# Minibinder design against a Psychromonas SRPBCC family protein

The target is an SRPBCC family protein from Psychromonas, possibly a single domain of it.

Target sequence: MHTTNQAKVIHASVDQVWNRIHDFHRLDWAPNVIEKVDKIGNLAGNVPGAKRLLNGAFAETLLSLDEVNHQFKYSLDEGPSPISSHEVSNYIGTVQLNETGDGETEIVWTSSWEAKSDDAVEFCHGIYVALMGDLDNSFH

Starting binder sequence: NEEKEKKREIKIIMAAIKIAEMLIKYFEDEKKKANGKNSPDASRYINFLKSFKDRLQRALQELLQQQ

Modelled complex:
Amino acid sequence: MHTTNQAKVIHASVDQVWNRIHDFHRLDWAPNVIEKVDKIGNLAGNVPGAKRLLNGAFAETLLSLDEVNHQFKYSLDEGPSPISSHEVSNYIGTVQLNETGDGETEIVWTSSWEAKSDDAVEFCHGIYVALMGDLDNSFH
Amino acid sequence: NEEKEKKREIKIIMAAIKIAEMLIKYFEDEKKKANGKNSPDASRYINFLKSFKDRLQRALQELLQQQ
Repeated sequence: MHTTNQAKVIHASVDQVWNRIHDFHRLDWAPNVIEKVDKIGNLAGNVPGAKRLLNGAFAETLLSLDEVNHQFKYSLDEGPSPISSHEVSNYIGTVQLNETGDGETEIVWTSSWEAKSDDAVEFCHGIYVALMGDLDNSFH
Repeated sequence: NEEKEKKREIKIIMAAIKIAEMLIKYFEDEKKKANGKNSPDASRYINFLKSFKDRLQRALQELLQQQ
């Protein structure tokens, strides 16, 4: 099993951050990473089973969304090397928001997968770091 | 079939190359904002991304030459 775990303090309240990110089909908050989002199927972006295609390459499915605890989980169903469906399996991403003592937000973005090699670890970590950086920047 | 799968893989590799280019620009811009001070993580990710992009470009060339 391979994993990533990265966290960042976002300079906005948990409710503000959740409102920005809880729609699986809306990623306009991450312009340096996400060029386009294609909604696949008819489910709304807060409904488990919702599907998205990011940048024409990352196919993902929303697995769970918890409005009370500010957490969602998704699967990566297809992607480029080193995270294609031929190289990794059971890729699960988890986004968890926690309130800080200062009324800001800690976002914890983790993922796990099975693979024969660890080639995907640094690739995925860098993407999540950039996503979280874009998220904080979106609150100026 | 095999031709349809090859065309799909080419599209995925091209998208991955574009993402690597976007991320390199992002982390290079972050280094500039730090006014010459940078995170060792940012520099390491840029080097990784450049190497990753080179591997993807080679893989793309191989797929295009199999025609």

All structures and shifts in binding described here are computed predictions, and none has been checked by experiment.

## 1. Arg8 to Met, Lys18 to His, Phe48 to Tyr

In the binder's first helix, Arg8 forms a salt bridge with target Glu78 and Lys18 grazes target Glu35. In its second helix, Phe48 rests on target Glu122 and Phe123. With these changes introduced, predicted affinity holds about steady, and the starting design remains the parent sequence.

Met8 loses the salt bridge, His18 packs against and hydrogen-bonds to Glu35, and Tyr48 keeps the old ring's partners. The loss and gain may offset each other.

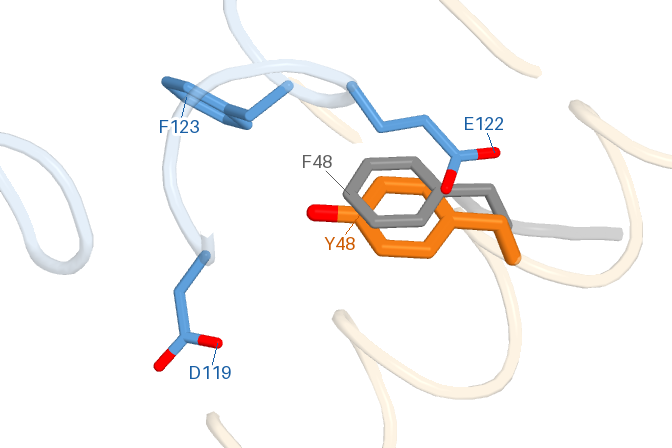
Phe48 to Tyr near target Asp119, Glu122 and Phe123, with the old side chain gray, the new one orange and target residues blue. These views use one predicted model apiece and draw its polar contacts as dashes; the discussion ignores those that don't recur across predictions.

## 2. Ile12 to Met

Ile12, in the first helix, lies against Pro80 in a target loop. Per the model, Met at this position probably enhances recognition of the target greatly, and the mutant becomes the parent sequence.

Met12 keeps Pro80 and adds target Ala57 and Gly79. Its longer, flexible side chain likely reaches surface that branched Ile cannot. Elsewhere, binder Lys18 settles onto target Glu35, and binder Ile19 leaves target Asn55.

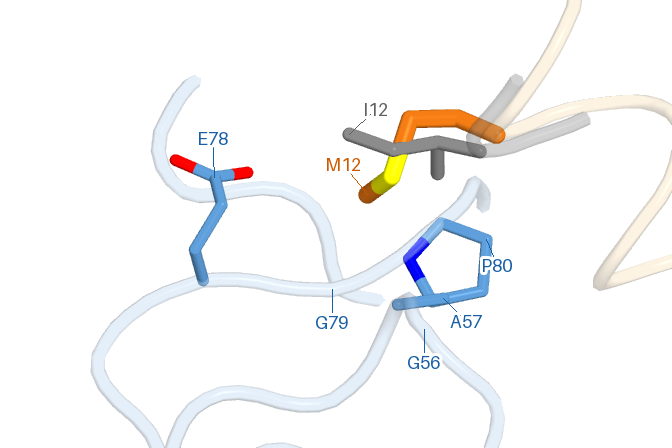
Ile12 to Met with target Gly56, Ala57, Glu78, Gly79 and Pro80.

## 3. Tyr26 to Phe, Tyr45 to Asn, Phe48 to Leu

First-helix Tyr26 touches target Asn32 and Ala130. Tyr45 packs on a target helix and hydrogen-bonds to its backbone at Glu122, Phe123 and Gly126, while Phe48 covers Glu122 and Phe123. Predicted affinity for this mutant is sharply diminished versus the parent sequence, which is kept.

No reliable bound arrangement emerges. Removing two rings and a hydroxyl at once may strip too much from the interface, but no single change can be blamed.

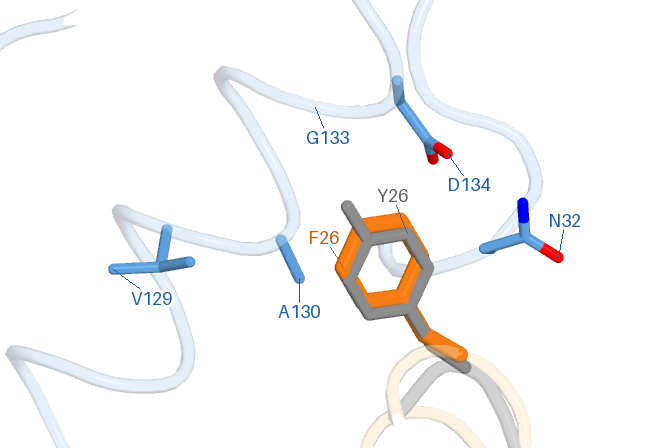
Tyr26 to Phe with target Asn32, Val129, Ala130, Gly133 and Asp134.

## 4. Arg8 to Asn, Leu23 to Arg, Tyr45 to Phe

Arg8 pairs with target Glu78, first-helix Leu23 sits on target Ile127, and Tyr45 bonds to the target helix backbone. Computed affinity following these changes turns out much lower, and they are dropped.

The model cannot place this binder with confidence. Arg23 is a plausible cause, since it brings a charge to a hydrophobic contact, though the loss of the salt bridge and the Tyr45 hydroxyl could contribute.

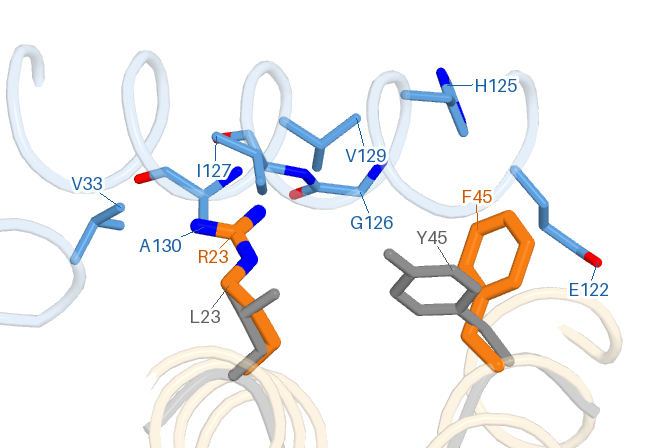
Leu23 to Arg and Tyr45 to Phe, overlaid on the parent's pose, with target Val33, Glu122, Gly126, Ile127 and Ala130 among the residues drawn.

## 5. Gln61 to Ala

Gln61, late in the second helix, has no lasting contact with the target. With Ala introduced, modelled affinity stays about level, and the parent sequence stands.

Ala61 is also out of contact. Both residues suit a helix, so the swap probably matters little to the fold.

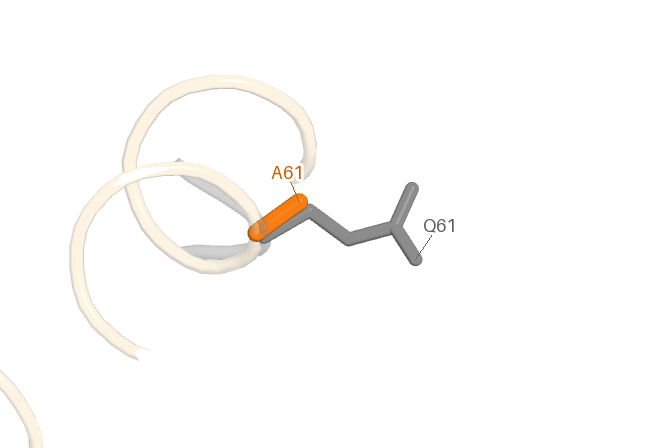
Gln61 to Ala, with no target residue near enough to draw.

## 6. Met22 to Arg

First-helix Met22 lies across target loop residues Asn32, Val33 and Glu35. Per the model, Arg here probably impairs recognition of the target, so Met stays.

Arg22 hydrogen-bonds to the backbone of target Pro31 and Asn32 and still touches Glu35, but no longer packs on Asn32 or Val33. Binder Lys18 also leaves Glu35. The new polar bonds apparently do not repay the lost packing.

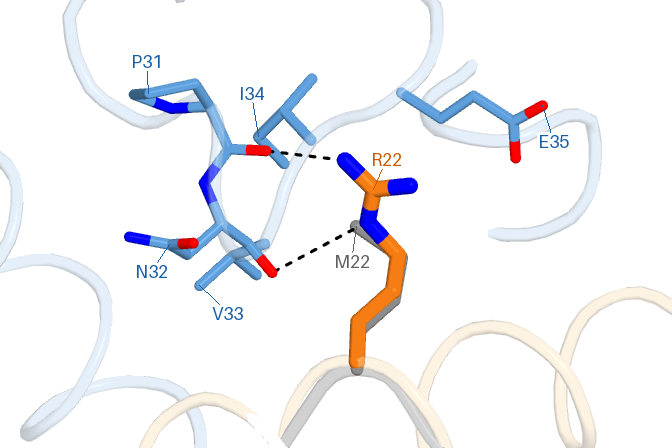
Met22 to Arg beside the target loop from Pro31 to Glu35.

## 7. Phe27 to His

Phe27, in the first helix, covers Gly126 and Val129 on the target helix. Predicted affinity with His falls far below that of the parent sequence, and the change is discarded.

His27 only brushes Gly126, Val129 and Ala130. This patch offers little side-chain polarity, so it likely suits a large hydrophobic ring better than a smaller polar one.

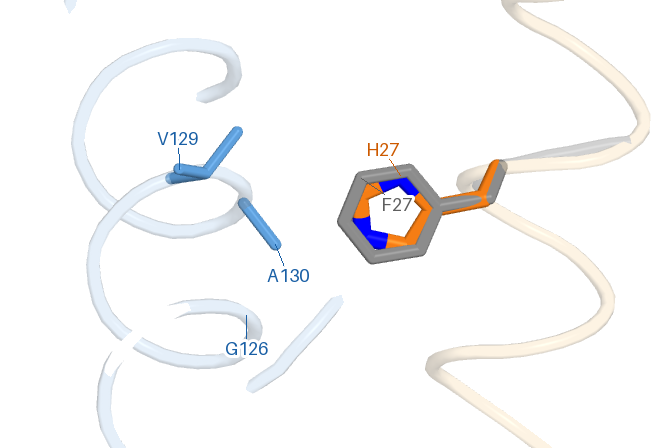
Phe27 to His with target Gly126, Val129 and Ala130.

## 8. Ala16 to Leu

Ala16, one helical turn from Met12, also rests on target Pro80. Affinity following the change to Leu is predicted to be much lower, and Ala is kept.

The mutant has no dependable docked position. Ala probably fills the available room, so a larger side chain would push the helix off the target loop.

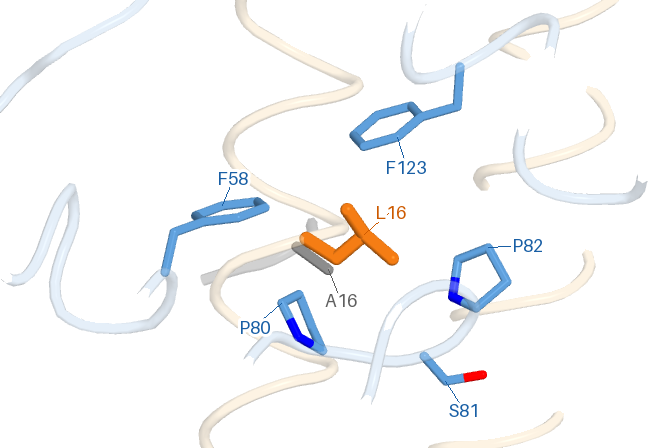
Ala16 to Leu with target Phe58, Pro80, Ser81, Pro82 and Phe123.

## 9. Arg8 to Leu, Phe27 to Asp, Phe52 to Leu

Arg8 bridges to target Glu78 and Phe27 covers target Gly126 and Val129. Second-helix Phe52 contacts target Ser81, Pro82 and Phe123. With all three replaced, predicted affinity drops steeply, and the parent sequence is unchanged.

The model finds no convincing complex. Asp27 is the leading suspect, because even uncharged but polar His is costly there, although this mutant does not separate the changes.

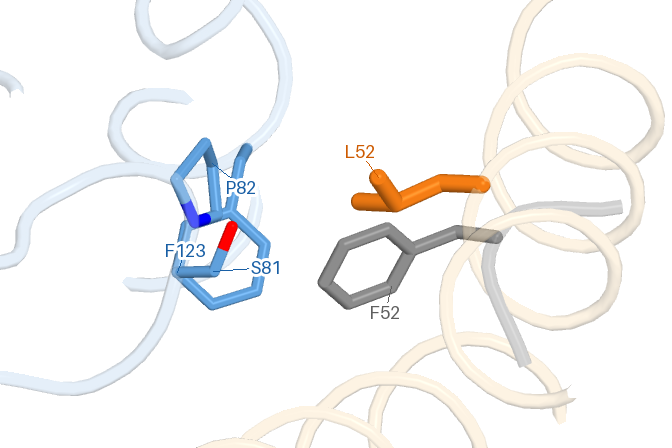
Phe52 to Leu with target Ser81, Pro82 and Phe123.

## 10. Tyr26 to Thr, Phe27 to His, Phe48 to His

Tyr26 meets target Asn32 and Ala130, Phe27 meets Gly126 and Val129, and Phe48 meets Glu122 and Phe123. Per the model, these changes probably impair recognition severely, and none is carried forward.

The binding mode is left uncertain. His27 alone causes a large predicted loss in mutant 7, so this result says little about Thr26 or His48.

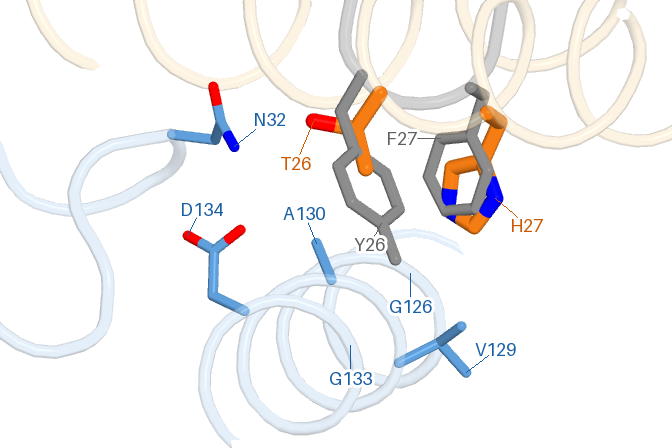
Tyr26 to Thr and Phe27 to His with target Asn32, Gly126, Val129, Ala130, Gly133 and Asp134.

## 11. Glu2 to Lys, Leu49 to Phe, Leu56 to Phe

Glu2 is at the start of the first helix, and Leu49 and Leu56 are in the second. None touches the target consistently. Predicted affinity improves over the parent sequence, and this mutant takes its place with all three changes.

Phe49 packs on target Phe123 and Gly126, and Phe56 reaches target Ser81, while Lys2 makes no steady contact. Binder Leu23 gains target Val33 and Ala130, and binder Lys18 loses target Glu35. The larger rings likely span gaps that Leu leaves open, though the credit cannot be divided.

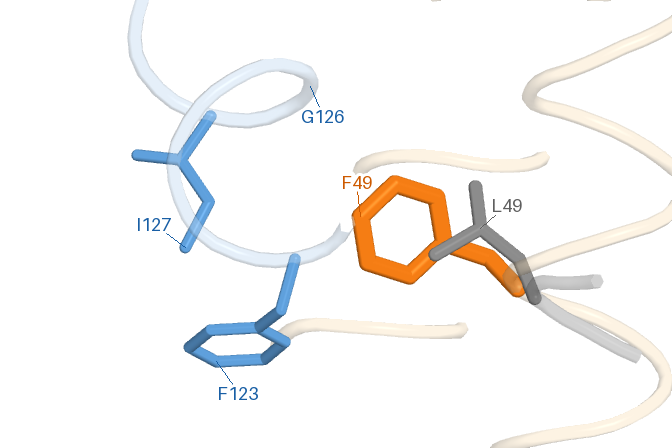
Leu49 to Phe with target Phe123, Gly126 and Ile127.

## 12. Glu62 to Ala

Glu62, near the end of the second helix, makes no persistent target contact. Computed affinity following the change to Ala turns out essentially unchanged, and the parent sequence stays.

Ala62 likewise stays clear of the target, which probably explains the tolerance. Binder Leu23 loses target Ala130 at no evident cost.

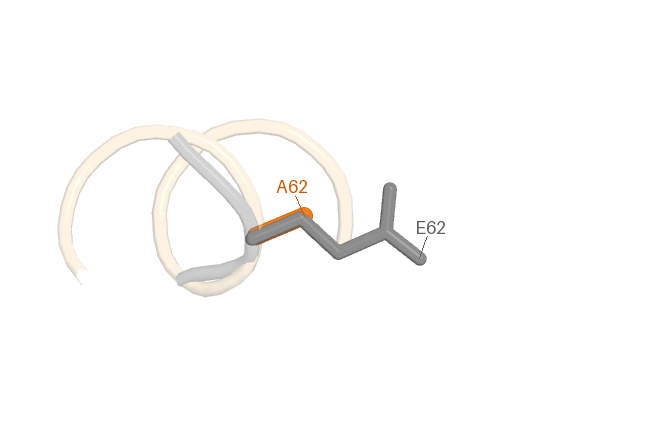
Glu62 to Ala, with no target residue within drawing range.

## 13. Met22 to Phe

Met22 packs along target Asn32, Val33 and Glu35. With Phe introduced, predicted affinity falls, and the mutant is set aside.

Phe22 retains only Glu35. Hydrophobicity alone seems insufficient: a rigid ring probably cannot follow this loop as flexible Met does.

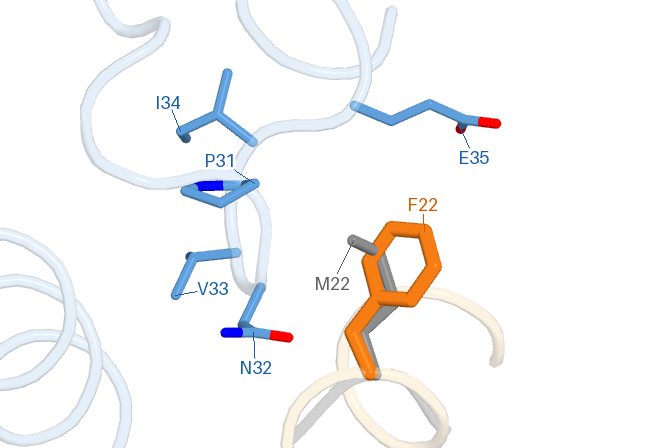
Met22 to Phe beside target Pro31 through Glu35.

## 14. Glu30 to Gln, Tyr45 to Leu, Phe48 to His

First-helix Glu30 grazes target Asn137. In the current parent, Tyr45 packs on target Glu122, His125 and Gly126 and hydrogen-bonds to His125, while Phe48 contacts Glu122 and Phe123. Per the model, these changes probably leave recognition about intact, and the parent sequence is retained.

Gln30 has no steady contact, Leu45 keeps the packing without the hydrogen bond, and His48 holds only Glu122. Binder Lys18 and Phe52 gain target Glu35 and Ser81 respectively, while binder Leu23 loses target Val33 and Ala130. In this background, neither the Tyr45 hydroxyl nor Phe48 appears essential, perhaps because Phe49 now covers Phe123.

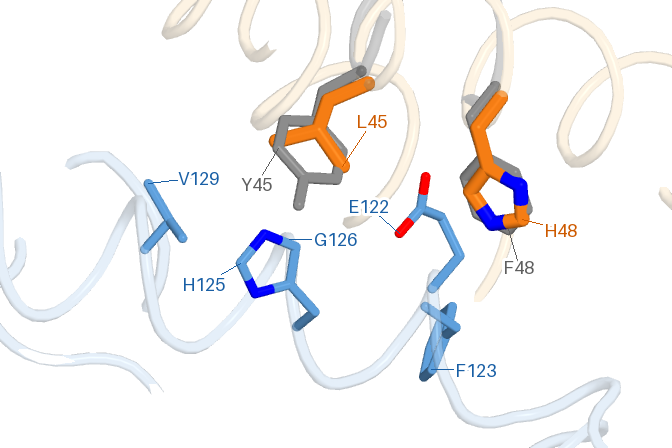
Tyr45 to Leu and Phe48 to His with target Glu122, Phe123, His125, Gly126 and Val129.

## 15. Phe49 to Thr

Phe49 lies on Phe123 and Gly126 of the target helix. Predicted affinity with Thr is greatly diminished versus the parent sequence, so Phe remains.

Thr49 makes no stable target contact, and binder Leu23 loses target Val33 and Ala130. The earlier Leu49 also lacks contact, so lost reach may be only part of the explanation. Small, polar, beta-branched Thr may also weaken the binder's helix or its internal packing.

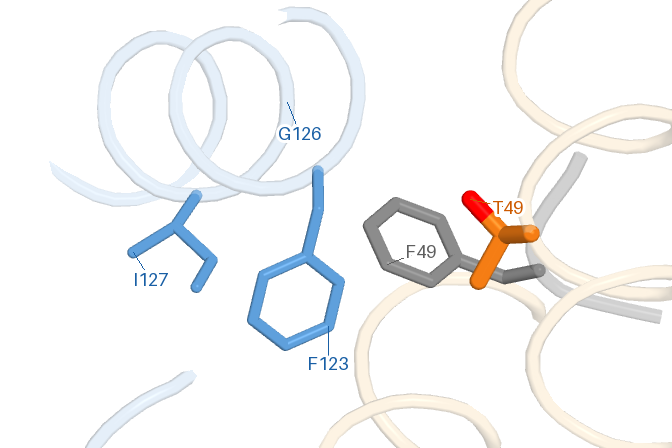
Phe49 to Thr with target Phe123, Gly126 and Ile127.

## 16. Lys11 to Gln, Met22 to Ile, Phe27 to Gln

Along the first helix, Lys11 skims target Gly56, Met22 contacts target Asn32, Val33 and Glu35, and Phe27 rests on target Val129. Modelled affinity following these changes turns out far lower, and they are not kept.

Gln11 and Gln27 have no lasting contacts, and Ile22 loses Asn32. Binder Met12 slips off target Gly79, and binder Leu23 off target Ala130. The result fits the earlier sensitivity of positions 22 and 27 without isolating either.

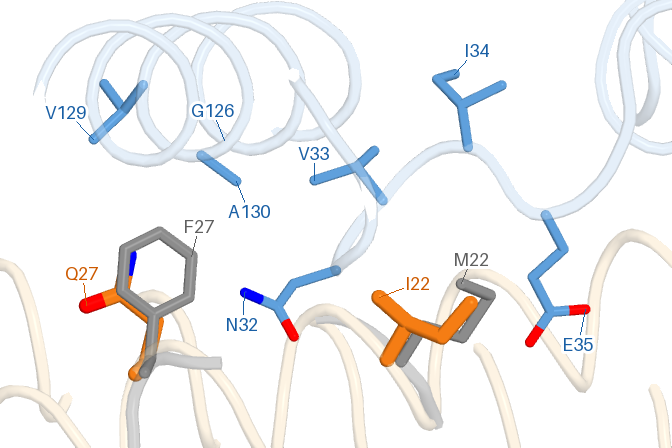
Met22 to Ile and Phe27 to Gln with target Asn32 through Glu35, Gly126, Val129 and Ala130.

## 17. Phe52 to Glu

Phe52 packs against target Pro82 and Phe123. With Glu introduced, predicted affinity holds roughly steady, and the parent sequence carries on.

Glu52 hardly reaches either residue, but other binder residues may compensate. Phe56 picks up target Phe123, Arg55 hydrogen-bonds to target Ser81, and Lys18 regains target Glu35. Against that, binder Ile19 loses target Phe123, and binder Leu23 loses target Val33 and Ala130.

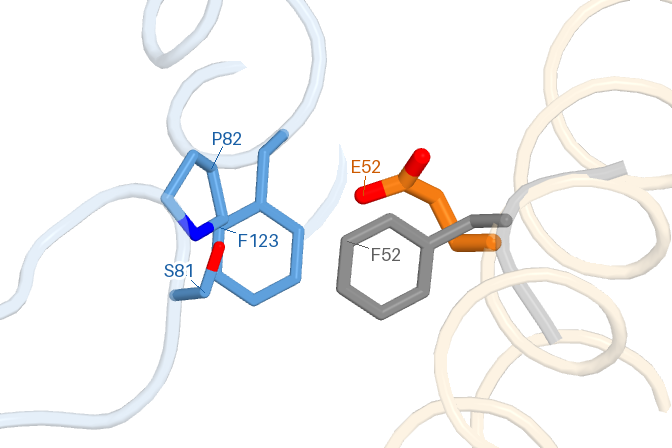
Phe52 to Glu with target Ser81, Pro82 and Phe123.

## 18. Met12 to Leu, Ala15 to Gly, Met22 to Arg

Met12 covers target Ala57, Gly79 and Pro80, nearby Ala15 just touches Ala57, and Met22 spans target Asn32, Val33 and Glu35. Per the model, these changes probably impair recognition, and the parent sequence is kept.

Leu12 shifts to target Ser84 and forms a backbone-to-backbone hydrogen bond with Ser81, while Gly15 brushes Pro80. Arg22 forms a salt bridge with target Glu35 and bonds to the backbone of Pro31 and Val33. Binder Arg8 gains target His86, but binder Ile19 and Leu23 lose target Val33 and Ala130 respectively. As in mutant 6, extra polar bonds do not seem to replace lost packing, and Gly may also loosen the helix.

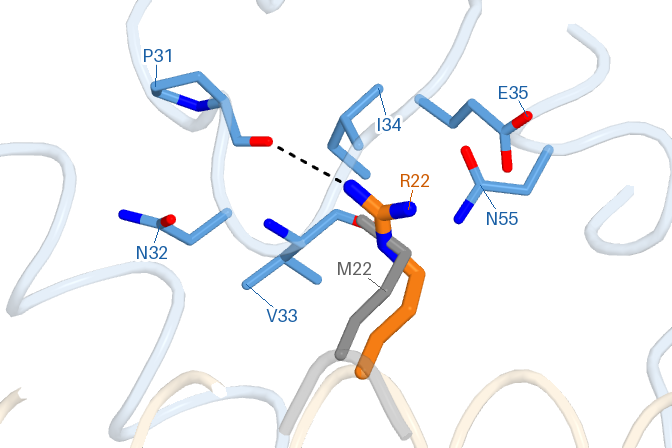
Met22 to Arg with target Pro31 through Glu35 and Asn55.

## Final design and target preferences

The best design is mutant 11, which carries Glu2 to Lys, Ile12 to Met, Leu49 to Phe and Leu56 to Phe. Its predicted binding is far better than that of the starting design, and its interface is modelled with confidence.

Final binder sequence: NKEKEKKREIKMIMAAIKIAEMLIKYFEDEKKKANGKNSPDASRYINFFKSFKDRFQRALQELLQQQ

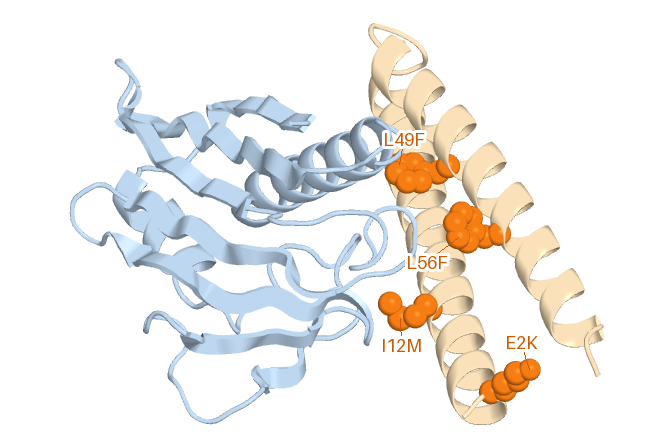
The final complex, with the target pale blue, the binder pale orange and side chains that differ from the start as orange spheres.

The predictions favor close, mostly hydrophobic packing on two target loops and the target helix around Phe123 to Ala130. At the target's Pro80 loop, they favor long, flexible Met at binder position 12 and small Ala at 16. The target's Asn32 to Glu35 loop prefers Met22 to Arg or Phe. On the target helix, large hydrophobic rings suit binder positions 27 and 49. Binder Ile19, Leu23, Tyr26 and Phe56 add packing, and Arg8 and Arg44 pair with target Glu78 and Glu122, though none of these is tested alone.

Binder positions 61 and 62 accept Ala, and 8, 45, 48 and 52 tolerate some substitutions where other contacts may compensate, without predicted gain. The predictions argue against bulk at 16, polar side chains at 27 and 49, probably a charge at 23, and trading snug packing for extra hydrogen bonds or salt bridges.